# Mutating a minibinder against a RICIN domain-containing protein

The target was a RICIN domain-containing protein from Streptosporangium.

Target sequence: MLGKIIRTALAGLIMATTLSAITTTPAQATAAYRHFKSTWANRCLSVQGGSTSNGAFVVEWGCNTTPEQKWYWSGQNIVNAKSGKCLTSDSLSRAVIWDCHDWEAPEQDWWLSSRGPQGSGEWAVVNYKTGRLLGVSLSGPTRVALYKTEVDPEGSLTTWDIYAVA

Starting binder: MSEFEEFKKEFLEFADEYIKENGLKVPKKKSEEYLDLMIRKIYNYHKSINPDDLDPEKISKEYINSQLLLSQ

Folding the sequences together gives this model.
Amino acid sequence: MLGKIIRTALAGLIMATTLSAITTTPAQATAAYRHFKSTWANRCLSVQGGSTSNGAFVVEWGCNTTPEQKWYWSGQNIVNAKSGKCLTSDSLSRAVIWDCHDWEAPEQDWWLSSRGPQGSGEWAVVNYKTGRLLGVSLSGPTRVALYKTEVDPEGSLTTWDIYAVA
Amino acid sequence: MSEFEEFKKEFLEFADEYIKENGLKVPKKKSEEYLDLMIRKIYNYHKSINPDDLDPEKISKEYINSQLLLSQ
Repeated sequence: MLGKIIRTALAGLIMATTLSAITTTPAQATAAYRHFKSTWANRCLSVQGGSTSNGAFVVEWGCNTTPEQKWYWSGQNIVNAKSGKCLTSDSLSRAVIWDCHDWEAPEQDWWLSSRGPQGSGEWAVVNYKTGRLLGVSLSGPTRVALYKTEVDPEGSLTTWDIYAVA
Repeated sequence: MSEFEEFKKEFLEFADEYIKENGLKVPKKKSEEYLDLMIRKIYNYHKSINPDDLDPEKISKEYINSQLLLSQ
């Protein structure tokens, strides 16, 4: 019984490196850029005004080829290609970009949970600090919010098509 | 042992077995405290969306598979 508890420390290591370890040669910083396209709005996760500043709001915007709509994984971080900054839940649970911390910062760590049929490419994007889901807002200037699961029980506002882009 | 503690134990056990069976490489280590936080959030999330199908083997494999897919 207790012998398997010692083995559990190994599983903790896998959560830190899923981006770099398994499908390619060791990390040569070859990021696969992604769009995060809302299945509700058919628009892409972007940064307001193309800003690179800490605290800039993450928004939904018409999908295009600009780098502020391109994101890549670095461990559990979702990193903006234009700024090199991390998707972050701030102290008011708003989605912003902020300098990626080199310490354990769950507000900047995200996981994906499958939405829809196996292999559909549709995901919930969930914040490790709060358990809230990235979603589109039906109101407000940014049109992005972080939802508690009970606010969007059908997942209509919190489902993302995540796909590779150049 | 609480429901969460039992889930965490099994989640990690199945994840470890799945990693070994597929020859996956294990990268940067997280602290035990951070690992507990991460698994607790995963547990609470799945409990909220599907409380009657809280299966640590299924959930751990889906989590690992999603991370592998995104690392491509």

All structures and binding effects described here were computed, not measured.

## K41E

The K41E variant ranked lower than the starting design. The binder's Lys41, in helix 2, had lain against target Trp111 and Tyr128 and hydrogen-bonded to the Lys129 backbone. Glutamate kept Trp111, lost Tyr128 and bonded to the Gly131 backbone instead. A shorter, acidic side chain probably suited this site less well, and lysine stayed.

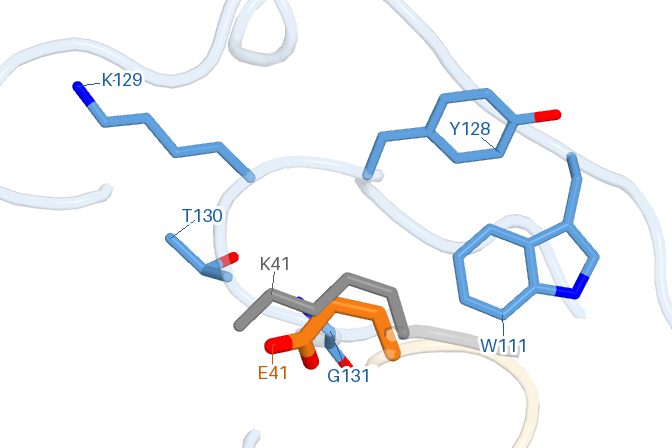
K41E near target Trp111, Tyr128, Lys129 and Gly131, with the old side chain gray, the new one orange and target residues blue. Each close-up shows one of several predicted models, with close polar atoms joined by dashes; only those that persist from model to model count as bonds in the text.

## E13P + D16Y

E13P + D16Y left predicted binding about the same. In binder helix 1, position 13 had no lasting target contact before or after. The new Tyr16 rested against target Met15, but binder Phe11 lost that same partner, so one contact may simply have replaced another. Neither mutation was kept.

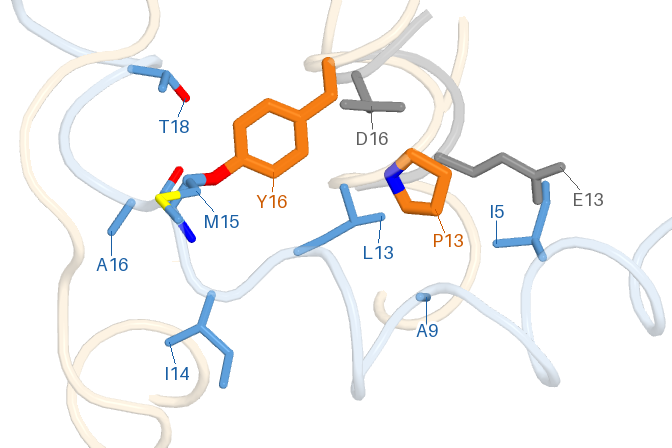
E13P + D16Y near target Leu13, Ile14 and Met15, with the old binder overlaid on the new pose.

## L70M

L70M came out far ahead in the prediction and became the working design. Leu70, in binder helix 3, had touched target Trp73 and Leu112; methionine kept both and added Gln76. Its longer, flexible side chain may have fitted this largely hydrophobic patch better. The binder also repositioned, shedding some contacts while its Lys30 gained a salt bridge to target Asp109.

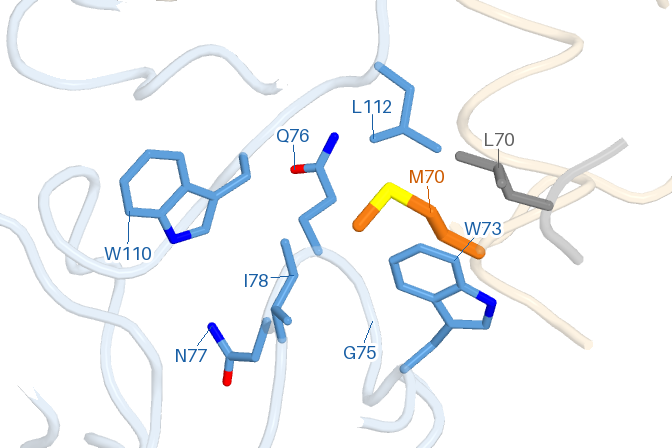
L70M beside target Trp73, Gln76 and Leu112.

## K25V + K30Y

The loop mutations K25V + K30Y were predicted to boost binding, and both were carried forward. Binder Val25 only grazed target Ala9, while Tyr30 exchanged the lysine's salt bridge for a hydrogen bond to target Gln76. Binder Lys41 also regained target Tyr128. The salt bridge was evidently dispensable, though neither mutation could be credited alone.

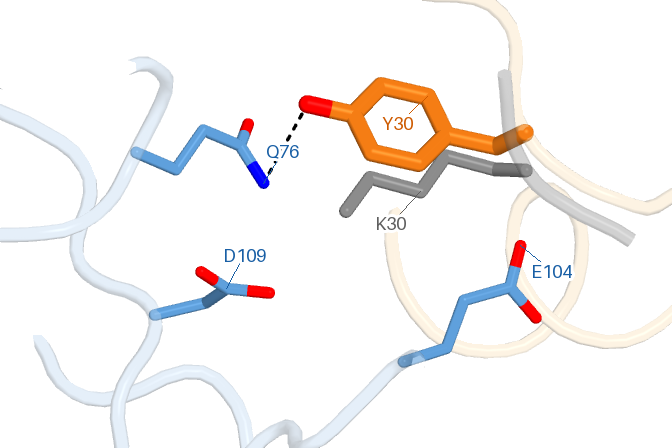
K30Y among target Gln76, Glu104 and Asp109.

## Y34F

With Y34F, the variant fell far behind the working design in the prediction and could not be placed reliably on the target. Tyr34, in binder helix 2, had nestled against target Glu104 and Pro106 and hydrogen-bonded to Asp109. Phenylalanine lacks only the hydroxyl, which suggested that this bond was an important anchor. Tyrosine was retained.

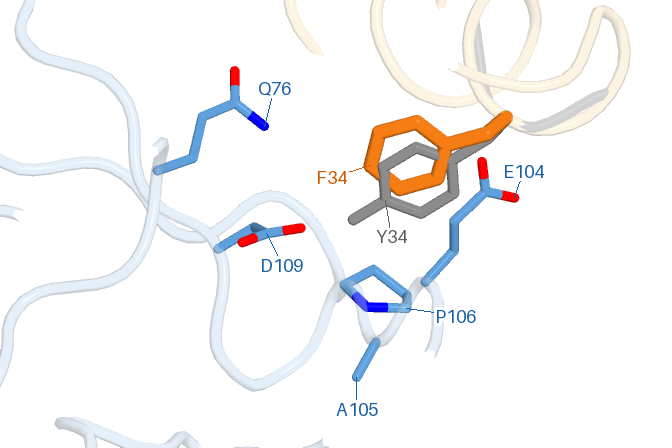
Y34F near target Glu104, Pro106 and Asp109, with the variant overlaid on the earlier pose.

## L37I

L37I ranked level with the working design and was not adopted. In binder helix 2, leucine had leaned on target Pro106, whereas isoleucine merely brushed Tyr128. Added contacts from binder Lys41 to target Lys129 and Thr130 may have offset the loss.

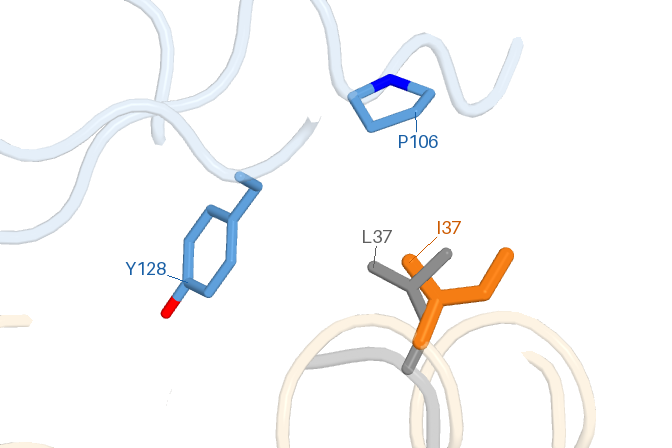
L37I near target Pro106 and Tyr128.

## I42V

I42V ranked higher and joined the working design. Ile42, in binder helix 2, had touched target Trp111 and Tyr128; valine kept only Trp111. In helix 3, Leu69 gained a backbone hydrogen bond to target Trp73 and Met70 reached target Trp110, while Gln67 lost its bond to target Gln76. The smaller side chain may have let the neighboring helix settle more favorably.

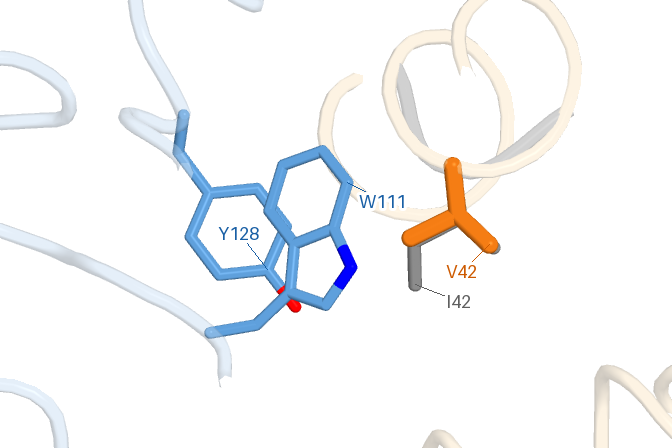
I42V beside target Trp111 and Tyr128.

## M38L + K41R + I49L + Q72G

M38L + K41R + I49L + Q72G was predicted to diminish binding sharply and was discarded. In binder helix 2, Leu38 still met target Tyr128, and Arg41 kept the lysine's contacts while adding a bond to the Tyr128 backbone. Binder Leu49, however, lost target Thr149, and Met70 lost target Trp110. The binder's last residue touched the target only lightly either way. Binder Tyr63 gained contacts, so the interface did not clearly explain so large a drop.

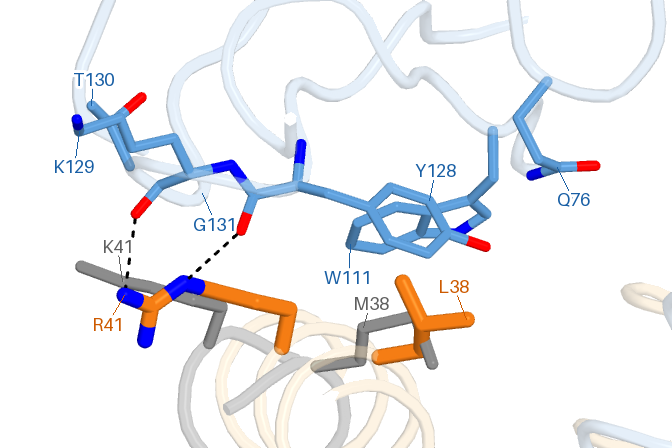
M38L and K41R near target Trp111, Tyr128 and Lys129.

## P27V + Y63I + L68V + S71N

The variant carrying P27V + Y63I + L68V + S71N came out ahead in the prediction and became the working design. Binder positions 27 and 68 made no sustained target contact with either residue. In helix 3, Ile63 settled against target Trp111, where tyrosine had only skimmed Tyr128, and Asn71 gained a hydrogen bond to the target Gly75 backbone. Either could have helped, but neither was tested alone, and neighboring contacts rearranged too.

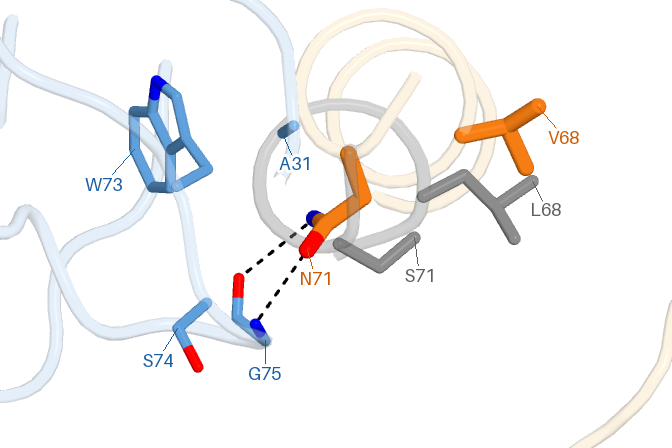
L68V and S71N near target Trp73, Ser74 and Gly75, with the old binder overlaid on the new pose.

## I63K + M70G

I63K + M70G ranked far lower, yielded no trustworthy binding pose and was dropped. Binder Ile63 had covered target Trp111, and Met70 by then sat among target Arg34, Trp73, Leu112, Trp123 and Ile162. Lysine brought charge to a hydrophobic contact, while glycine removed a side chain and tends to destabilize helices. Either could have caused the decline.

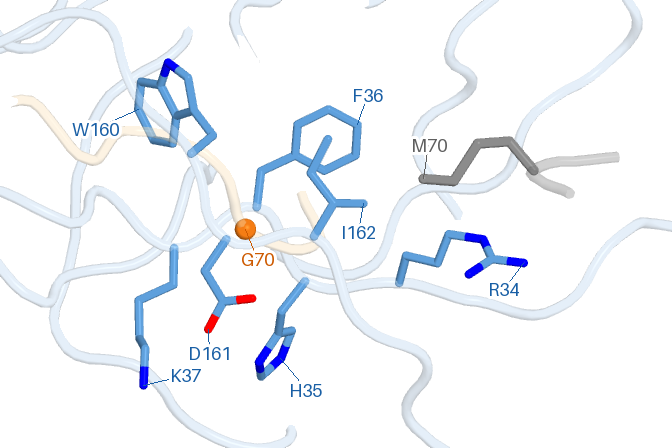
M70G near target Arg34 and Ile162, with the variant overlaid on the earlier pose.

## L24M + Y45I

L24M + Y45I came out behind in the prediction and was set aside. Binder loop position 24 made only glancing contact before and after. Tyr45, in helix 2, had spanned target Trp111, Ser113, Val126, Leu133 and Thr149. Isoleucine kept Trp111 and Thr149 and added Gly131 but lost the rest, suggesting that it could not replace the broad ring.

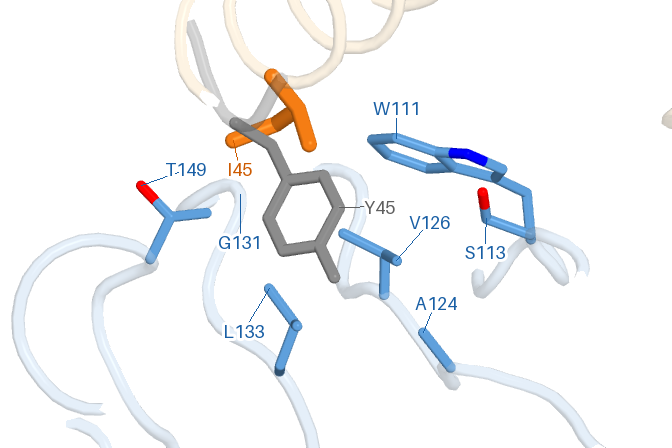
Y45I among target Trp111, Ser113, Val126, Leu133 and Thr149.

## Y30H + K41Q

Predicted binding was essentially unchanged by Y30H + K41Q, and neither was kept. Binder His30 lost the hydrogen bond to target Gln76. Binder Gln41 still lay along target Trp111 and Tyr128 and bonded to the backbones of Tyr128 and Lys129. A neutral hydrogen-bond donor therefore seemed able to stand in for lysine, at least in this pairing.

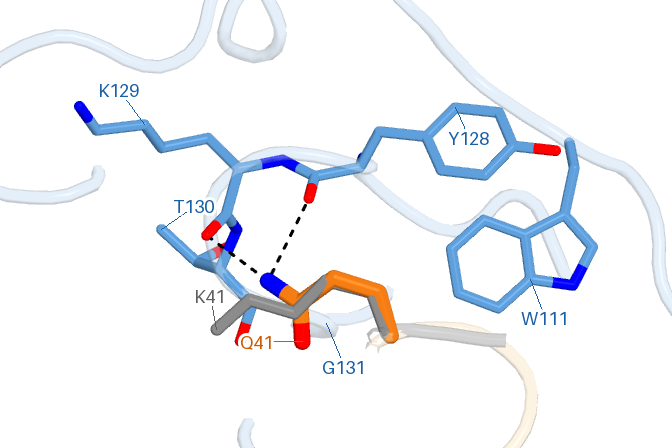
K41Q near target Trp111, Tyr128 and Lys129.

## K20P + I49A + Q67K + Q72Y

K20P + I49A + Q67K + Q72Y ranked much lower and was rejected. Binder Pro20 made no lasting target contact but could have disturbed helix 1. Binder Ala49 lost target Thr149, and Tyr72 lost the backbone bond to target Ala32. Binder Lys67 engaged target Trp73 and Gln76, but Tyr30 lost its own bond to Gln76. No single cause could be isolated.

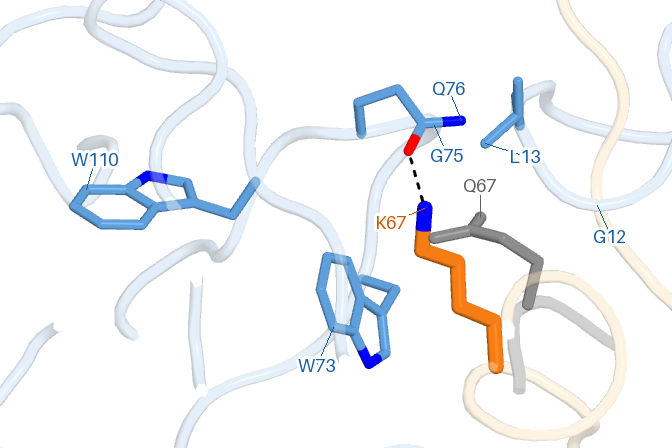
Q67K near target Trp73, Gly75, Gln76 and Trp110.

## Y30T + S31K + K41E + E62F

Y30T + S31K + K41E + E62F finished far behind in the prediction, without a dependable pose, and was not kept. Every replaced binder residue had hydrogen-bonded to the target: Tyr30 to Gln76, Ser31 to Glu104, Lys41 to the Lys129 backbone and Glu62 to the Ser114 backbone. Disturbing these together probably cost too much polar anchoring, and K41E alone had already ranked lower.

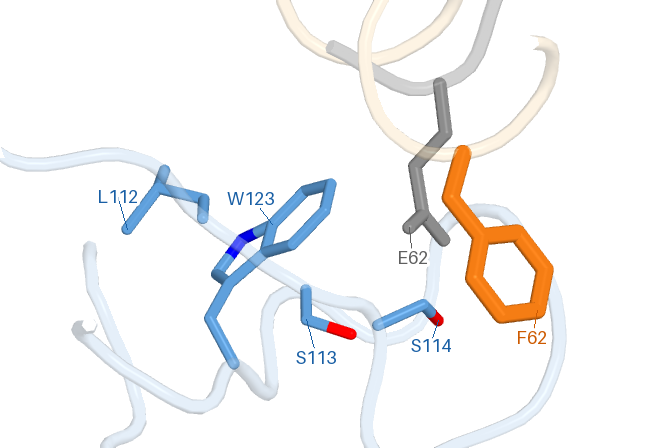
E62F near target Ser113, Ser114 and Trp123, with the variant overlaid on the earlier pose.

## Y45A

Y45A was predicted to diminish binding, so tyrosine stayed. Binder Ala45 touched only target Trp111, giving up Ser113, Val126, Leu133 and Thr149. This single mutation supported the inference from the isoleucine variant that the site favored a large side chain able to cover the patch.

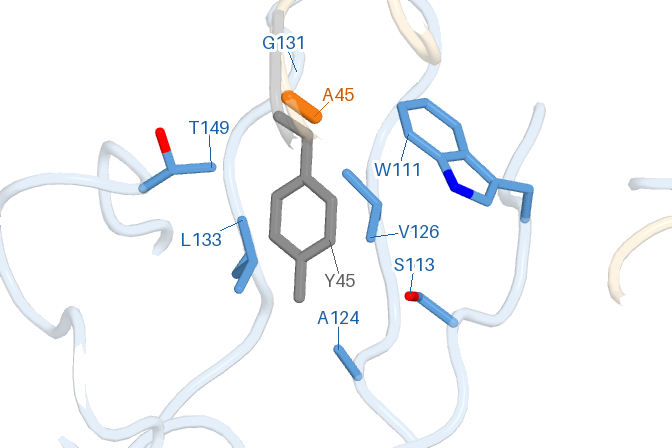
Y45A among target Trp111, Ser113, Val126, Leu133 and Thr149.

## Q67E + L69A

The Q67E + L69A variant ranked lower and was not adopted. In binder helix 3, Glu67 pressed against target Gln76, which glutamine had scarcely reached, and Ala69 preserved the backbone bond to target Arg34. The cost may have arisen elsewhere: as the binder moved, its Tyr30, Met70 and Gln72 lost target Gln76, Trp123 and Ala32, respectively.

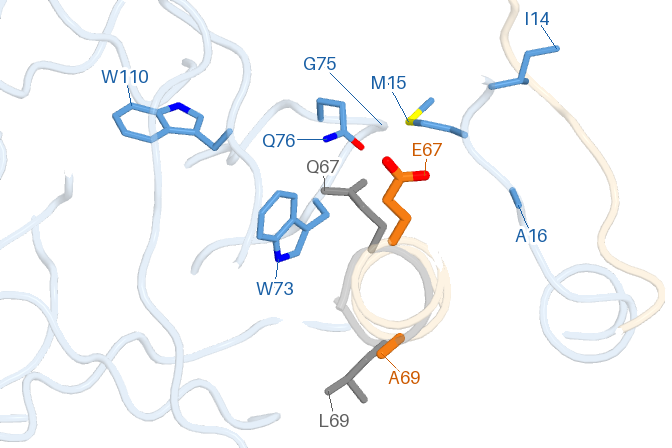
Q67E + L69A near target Trp73, Gly75 and Gln76.

## The final design

The best design combined K25V + P27V + K30Y + I42V + Y63I + L68V + L70M + S71N. It ranked far higher than the start, and its interface was predicted with confidence.

Final binder: MSEFEEFKKEFLEFADEYIKENGLVVVKKYSEEYLDLMIRKVYNYHKSINPDDLDPEKISKEIINSQVLMNQ

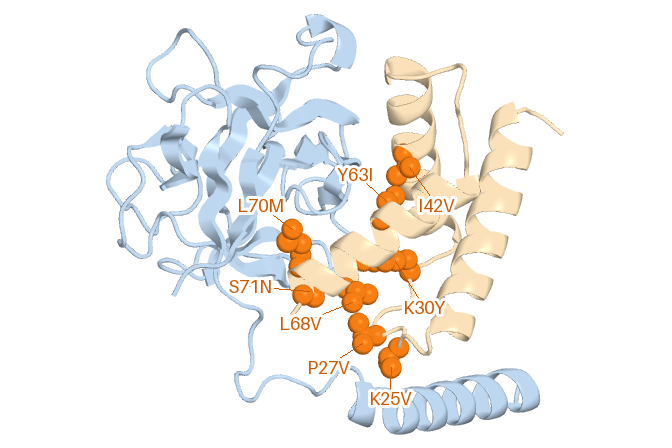
The final complex, with the target pale blue, the binder pale orange and side chains that differ from the start as orange spheres.

## What the target wants from a binder

The predictions favored hydrophobic coverage of target Trp111 and its surroundings by binder helices 2 and 3. They preferred a broad aromatic ring at binder position 45, compact valine at 42, and flexible methionine at 70, facing target Trp73, Leu112 and Trp123. Binder Ile49 against target Thr149 and Ile63 against Trp111 also looked useful, though they were changed only in combinations.

Among polar contacts, the clearest preference was for binder Tyr34, with its hydroxyl available to target Asp109. Binder position 41 appeared to suit a long donor, lysine or perhaps glutamine, that could lie along target Trp111 and Tyr128 and bond to the Lys129 backbone. Binder Ser31, Glu62 and Asn71 supplied further hydrogen bonds of untested individual value.

The predictions argued against removing the hydroxyl at binder position 34, shrinking 45, placing glutamate at 41, combining lysine at 63 with glycine at 70, or replacing several hydrogen-bonding residues at once.